Interviewer: What is the target, and where does the binder sit?

Designer: It is arsenate reductase from Methanocorpusculaceae, possibly just one domain. A nanobody covers its loops around Tyr10 and Val36 and the helical stretch from Glu80 to His88. Every structure and binding effect here is computed, not measured.

Interviewer: The target sequence is: MPSILFLCTYNSVRSQIAEGVCRQLHPDWNINSAGVARGNISPYVVRCLEESGCDCSNMQAKHLTELPDQTYDVIIVLCENAWGARDHFPKTKKLLFHPIRSPEPWIGEDELSDYRRTRDELRQWMLDELSAVL

The starting nanobody, our first template, is: QVQLAESGGGLVQPGGSLRLSCSASGGTDSIYFMGWYRQAPGKQRELVASISTGSIVFTNYADSVKGRFTISRDNVEKRVYLEMNNLKPEDTAVYYCNAEDDYREYWGQGTQVTVSS

Modelled complex:
Amino acid sequence: MPSILFLCTYNSVRSQIAEGVCRQLHPDWNINSAGVARGNISPYVVRCLEESGCDCSNMQAKHLTELPDQTYDVIIVLCENAWGARDHFPKTKKLLFHPIRSPEPWIGEDELSDYRRTRDELRQWMLDELSAVL
Amino acid sequence: QVQLAESGGGLVQPGGSLRLSCSASGGTDSIYFMGWYRQAPGKQRELVASISTGSIVFTNYADSVKGRFTISRDNVEKRVYLEMNNLKPEDTAVYYCNAEDDYREYWGQGTQVTVSS
């Protein structure tokens, strides 16, 4: 059973989307997310994930120091600023840098369009690439 | 509302040095990273360097600038500096100050750095 940690700066947007998508694709895997600072979960992220069937009632933004002491099979870093803290990450068998642009609520047709783009691109990336990383 | 002000760009010969400065003002208490991106004509904007503003220093550098550029900070004034040494023509770009809080990124207007004989 793979263990995966998604990291971004605040655990507000990108890493939460990644966790939500990955849990839907692999509900039996050990999937978590955190930030190098603790932010607040974006309501746009919650709405975007609920559209795809996420039960998002237990989502929380976390600092990486709040995580259980464990070794991960893969840590996936989704932004440049979080990458700078890599000497402070939990132990991992593999560390992957996959930077993505953070979605914005005013880009696209409506306030969720850019969040859906991010969700869908991460889903496709996980389908195409994630098993090769493990 | 966070505002960023850059200074220090200019024209320099290959092998020369420049120091960029950026200050942040307005609601800066939630800013956890500041840094520099650059964009050359026809290219995508890329990270040059970033530094955390908290008590523990985290830095990040693009591979192309490691060993030549140094980022530093003054947390009291919410100011960052980019010391650029051994400049090359490929460093020619508009350099943008960037700051990140838990909700969004903020960008300066940019400062031109030109490395040319």

Numbering runs sequentially along each chain. In CDR1, Phe33 touches target Thr9, Val36 and Asn81. Is F33L predicted to gain affinity?

Designer: No, predicted affinity falls, and the variant has no reliable placement. Leucine may fill that space less well than the flat ring.

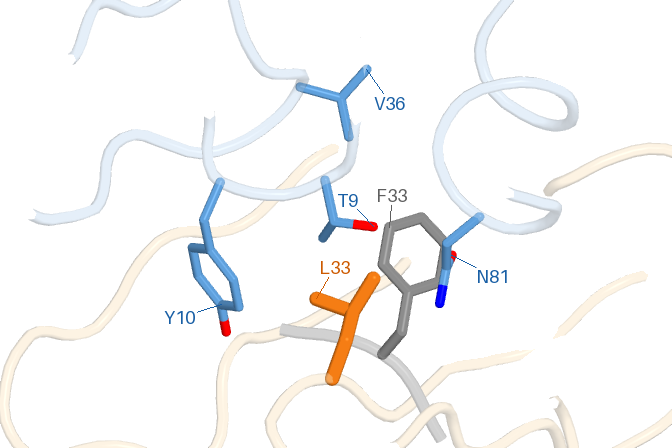
F33L near target Thr9, Val36 and Asn81, with the old side chain gray, the new one orange and the target blue. These views use one predicted model apiece and draw its polar contacts as dashes; the text follows the consensus of the predictions, so the two can differ.

Interviewer: Is F33M+F58W+E100D modelled as worse than the template? CDR2's Phe58 touches target Ala85 and His88. CDR3's Glu100 hydrogen-bonds to target Thr9, Tyr10 and Asn81 and forms a salt bridge with Arg14.

Designer: Yes, worse. No dependable pose emerges, and no single change can be blamed.

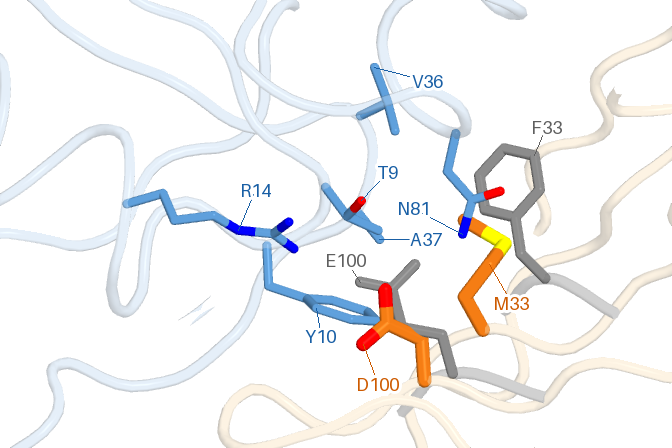
E100D and F33M near target Thr9, Arg14 and Asn81.

Interviewer: CDR3's Tyr103 has no steady contact. Imagine only Y103F: how would affinity compare?

Designer: It is predicted higher, so this becomes the template. Phe103 lies against target Ser12, Asn40, Ile41 and Ser42. Without a hydroxyl to keep hydrated, the ring probably settles in more easily.

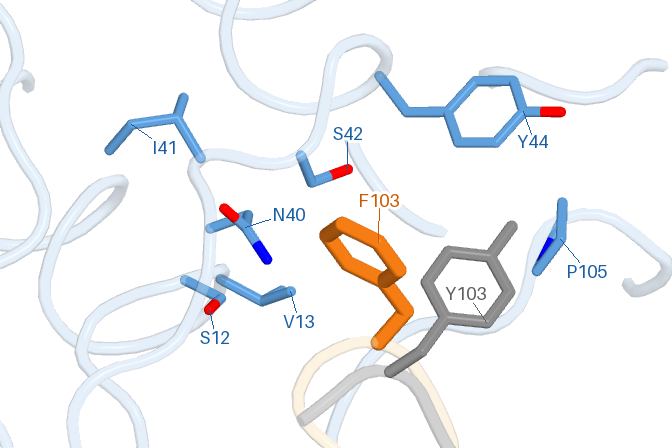
Y103F near target Ser12, Asn40, Ile41 and Ser42.

Interviewer: F33I+E100S+R104Y alters Phe33 and Glu100 again, plus CDR3's Arg104, which touches target Trp106. Is it predicted to strengthen or weaken binding?

Designer: Neither, so the template stays. Ile33 retains target Thr9 and Asn81, Ser100 keeps only a backbone hydrogen bond to Tyr10, and Tyr104 loses contact. New contacts from binder Ile56 to target His63, Leu64 and His88 may compensate.

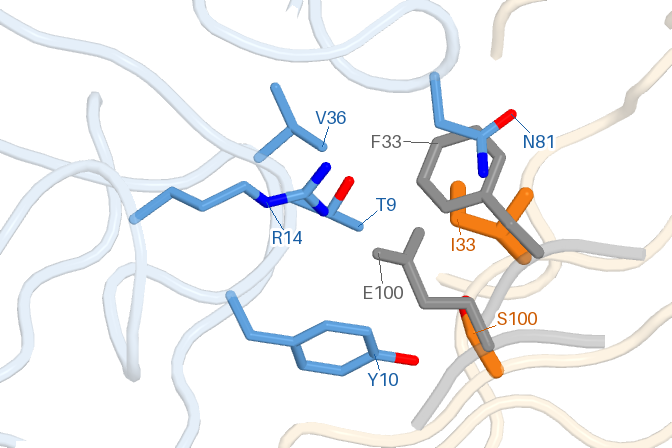
E100S and F33I near target Thr9, Tyr10 and Arg14.

Interviewer: CDR2's Ser50 hydrogen-bonds to target Asn81, which Phe33 also touches, while Phe58 lies by the helix. Should F33D+S50G+F58Y gain affinity?

Designer: No, predicted affinity drops sharply, with no trustworthy pose. Burying a charge at position 33 could be costly, but that is not isolated.

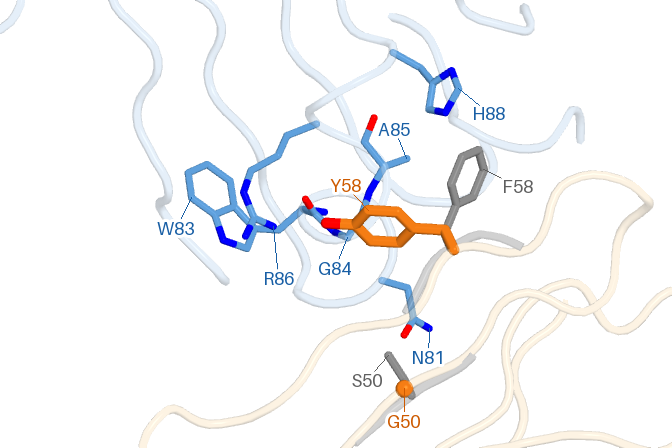
F58Y and S50G, laid onto the earlier design's pose, near target Asn81, Ala85 and His88.

Interviewer: Is Y32F+F58W+D102T expected to bind worse? Besides Phe58, it replaces CDR1's Tyr32, against target Tyr10 and Ala37, and CDR3's Asp102, which touches target Tyr10 and Gly39 and hydrogen-bonds to Ser12 and Asn40.

Designer: Yes, far worse, and its placement is uncertain. Tryptophan may crowd position 58, though it never appears alone.

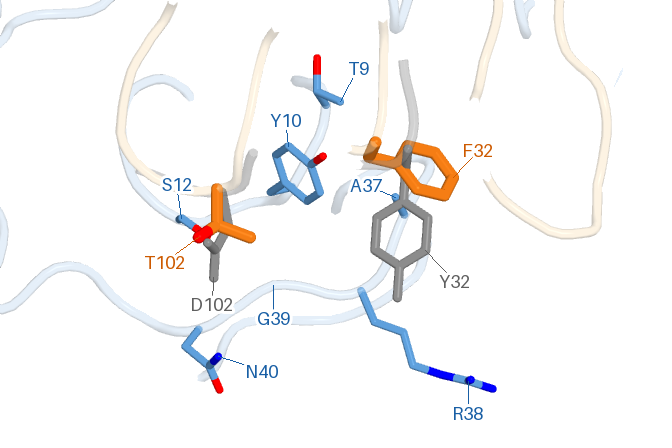
D102T and Y32F near target Tyr10, Ser12 and Asn40.

Interviewer: Suppose only E100D separates a variant from the template, shortening the partner of target Arg14. How does it compare?

Designer: Its predicted affinity is lower. Asp100 holds target Tyr10 and Asn81 but loses Thr9 and the salt bridge, and binder Phe103 loses some contact. The shorter acid probably cannot reach far enough.

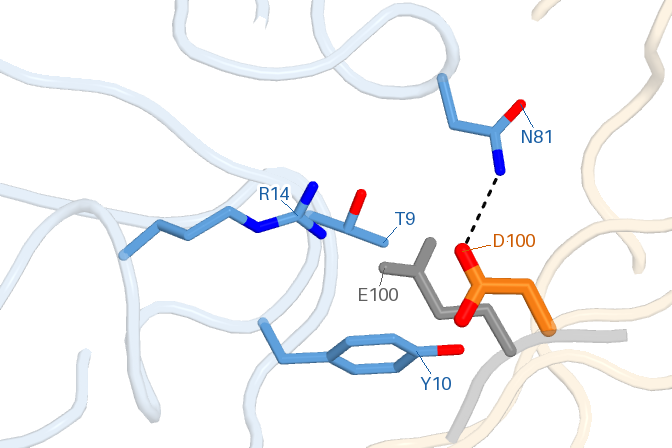
E100D near target Thr9, Arg14 and Asn81.

Interviewer: CDR1's Ser30 makes a backbone hydrogen bond to target Tyr10, which Tyr32 and Asp102 also touch. Does S30N+Y32D+D102Y strengthen or weaken predicted binding?

Designer: It strengthens it, and all three carry forward. Asn30 and Asp32 keep their backbone bonds to target Tyr10, while Tyr102 touches Tyr10 and Gly39 without the old hydrogen bonding to Asn40. These contacts do not explain the gain.

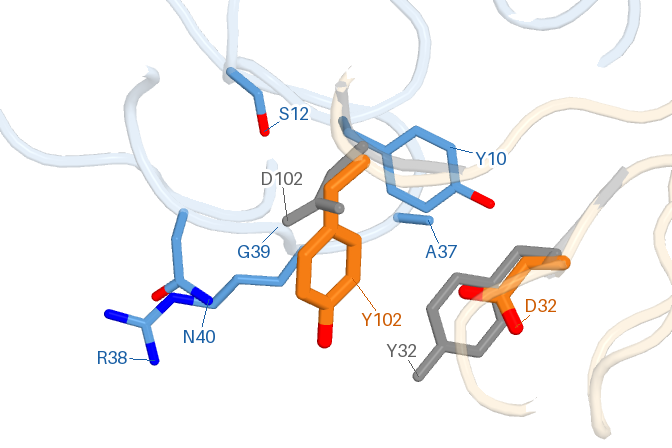
D102Y and Y32D near target Tyr10, Gly39 and Asn40.

Interviewer: CDR3's Asp101 only grazes target Tyr10. Is D101Y a predicted gain?

Designer: No, a large loss. Tyr101 adds almost no contact, and binder Asn30 and Asp32 lose their backbone bonds to target Tyr10. The bulky ring may disturb the neighboring loop.

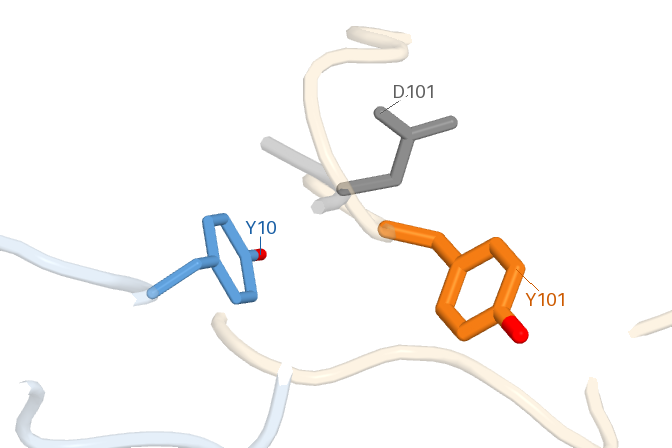
D101Y near target Tyr10.

Interviewer: Phe103 rests on target Ser12, Asn40 and Ser42. Is F103N worse in the predictions?

Designer: Yes, worse. Asn103 makes no lasting contact, and binder Asn30, Asp32 and Glu100 lose hydrogen bonds. This spot seems to prefer a nonpolar ring.

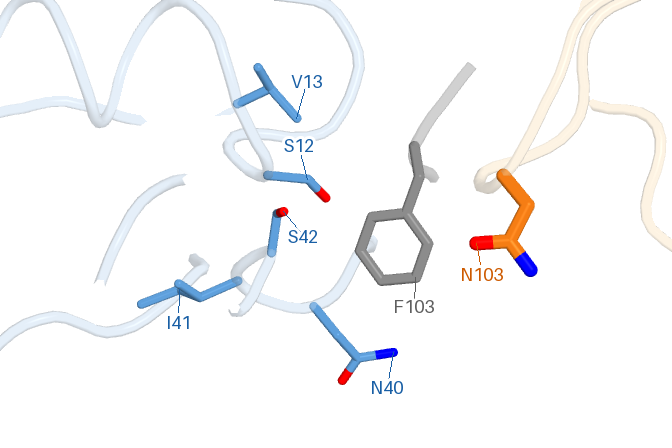
F103N near target Ser12, Asn40 and Ser42.

Interviewer: CDR2's Ser52 has no stable contact. Picture the template with just S52I: what happens to affinity?

Designer: It is predicted to be far higher, making this the template. Ile52 meets target Val36 and Ala37, probably burying a greasy patch that serine left uncovered. Binder Phe33, Tyr37 and Leu47 gain hydrogen bonds, while Asn30 and Ser50 lose theirs.

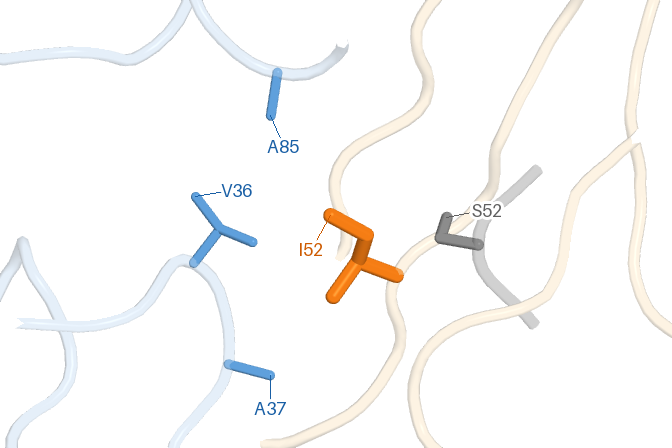
S52I near target Val36 and Ala37.

Interviewer: Tyr102 now touches target Tyr10, Gly39 and Asn40. Is Y102N predicted to strengthen or weaken binding?

Designer: Neither, so tyrosine stays. Asn102 hydrogen-bonds to target Ser12 and the Asn40 backbone, perhaps making up for the lost ring.

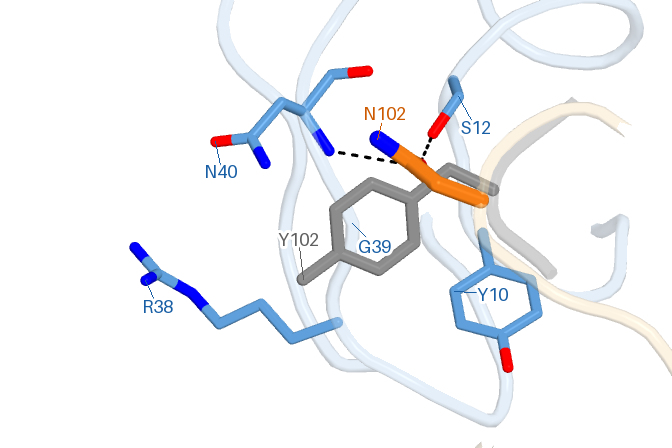
Y102N near target Ser12, Gly39 and Asn40.

Interviewer: Would Y102L, against the same loop, gain affinity?

Designer: No, predicted affinity is about unchanged, and the template stands. Leu102 still covers target Tyr10 and Gly39, which apparently suffices.

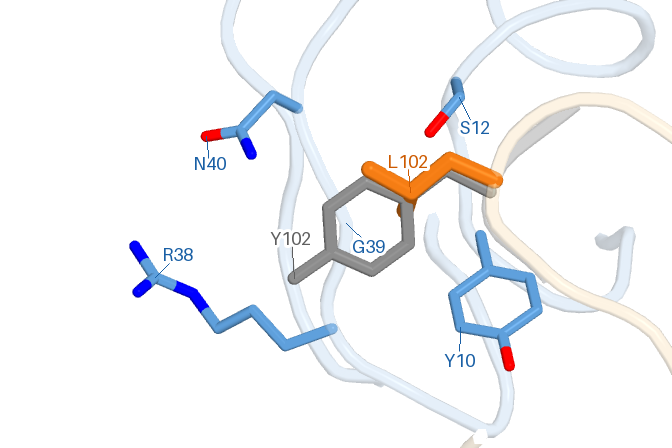
Y102L near target Tyr10 and Gly39.

Interviewer: Phe33 now touches target Thr9, Tyr10 and Asn81; Ile52 touches Val36 and Ala37; Phe58 touches His63 and His88. Is F33Y+I52A+F58N computed to be worse?

Designer: Yes, far worse. The pose shifts, and although Tyr33 stays engaged, Ala52 and Asn58 do not. Losing both hydrophobic contacts is a plausible cause.

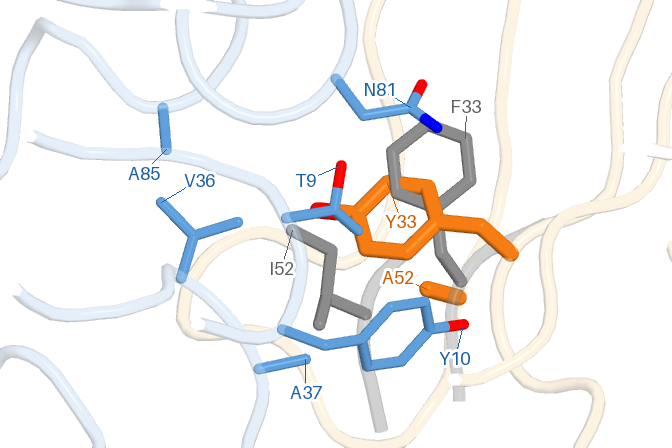
F33Y and I52A near target Thr9, Val36 and Ala37.

Interviewer: CDR3's Asn98 hydrogen-bonds to target Asn81. With N98P alone, how would affinity compare?

Designer: It is predicted far lower, with no convincing pose. Proline cannot donate a hydrogen bond and may distort the loop's base.

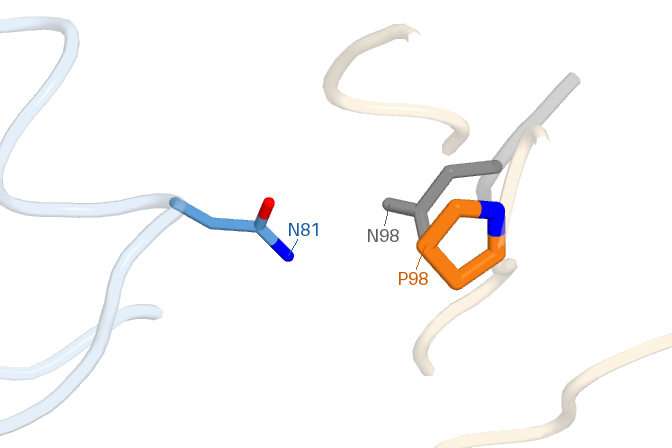
N98P near target Asn81.

Interviewer: CDR1's Ile31 just brushes target Tyr10. Does I31L strengthen or weaken modelled binding?

Designer: It stays about the same, so isoleucine remains. Leu31 is equally peripheral, which probably explains why.

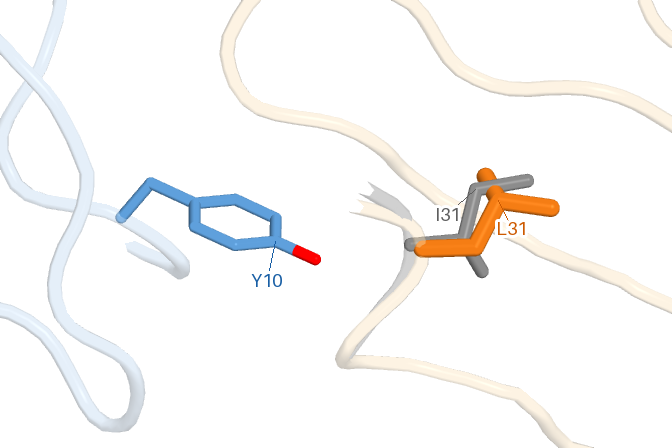
I31L near target Tyr10.

Interviewer: CDR3's Glu105 hydrogen-bonds to target Asn81. Is E105D expected to raise affinity?

Designer: No, it is roughly unchanged, and the template stays. Asp105 scarcely reaches target Asn81, but the binder's other bonds to it may be enough.

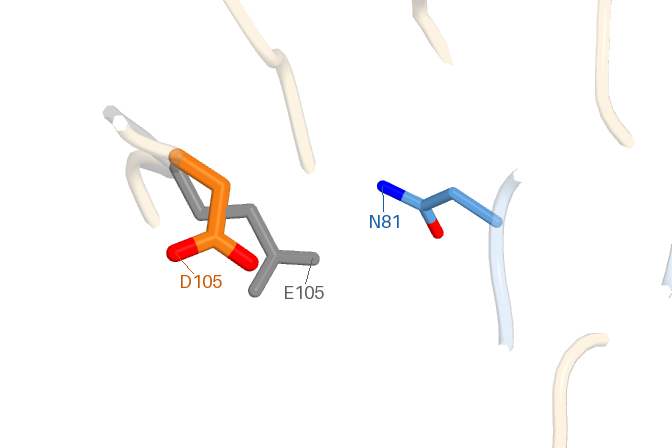
E105D near target Asn81.

Interviewer: Is Y102F, at the ring against target Tyr10, Gly39 and Asn40, predicted to be worse?

Designer: No, they are comparable, and tyrosine is kept. Phe102 preserves those contacts and adds a backbone bond to target Ser12, so the hydroxyl seems dispensable.

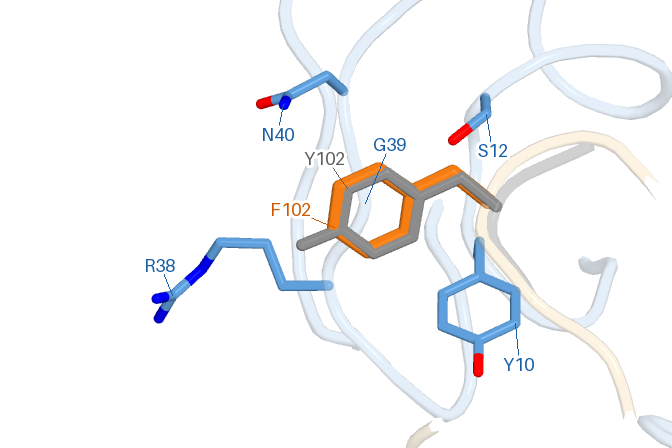
Y102F near target Tyr10, Ser12 and Gly39.

Interviewer: Which design is best overall?

Designer: The one with S30N+Y32D+S52I+D102Y+Y103F, predicted to bind far better than the start, with a confidently modelled interface: QVQLAESGGGLVQPGGSLRLSCSASGGTDNIDFMGWYRQAPGKQRELVASIITGSIVFTNYADSVKGRFTISRDNVEKRVYLEMNNLKPEDTAVYYCNAEDYFREYWGQGTQVTVSS

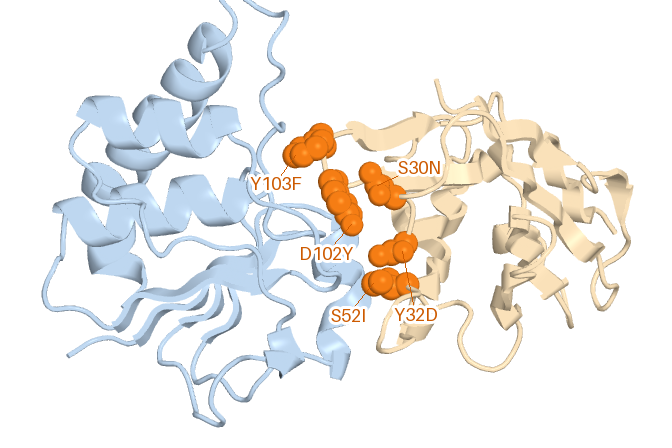
The final complex, target pale blue and binder pale orange, with changed side chains as orange spheres.

Interviewer: What does this target want from a binder?

Designer: The predictions favor nonpolar side chains at two binder positions: isoleucine at 52 over target Val36 and Ala37, and phenylalanine at 103 against target Ser12 and Ser42. Between them, they favor keeping Phe33 beside target Thr9, Asn98 bonded to target Asn81, and Glu100 reaching target Arg14, although one combination tolerates Ile33 and Ser100. Phe58, by the target's histidines, is the safer choice but is never changed alone.

Binder position 102 accepts aromatic, aliphatic or amide side chains, and 31 and 105 tolerate conservative swaps. The predictions argue against leucine at 33, proline at 98, aspartate at 100, tyrosine at 101 and polar groups at 103, and against unsettling CDR1's backbone bonds to target Tyr10.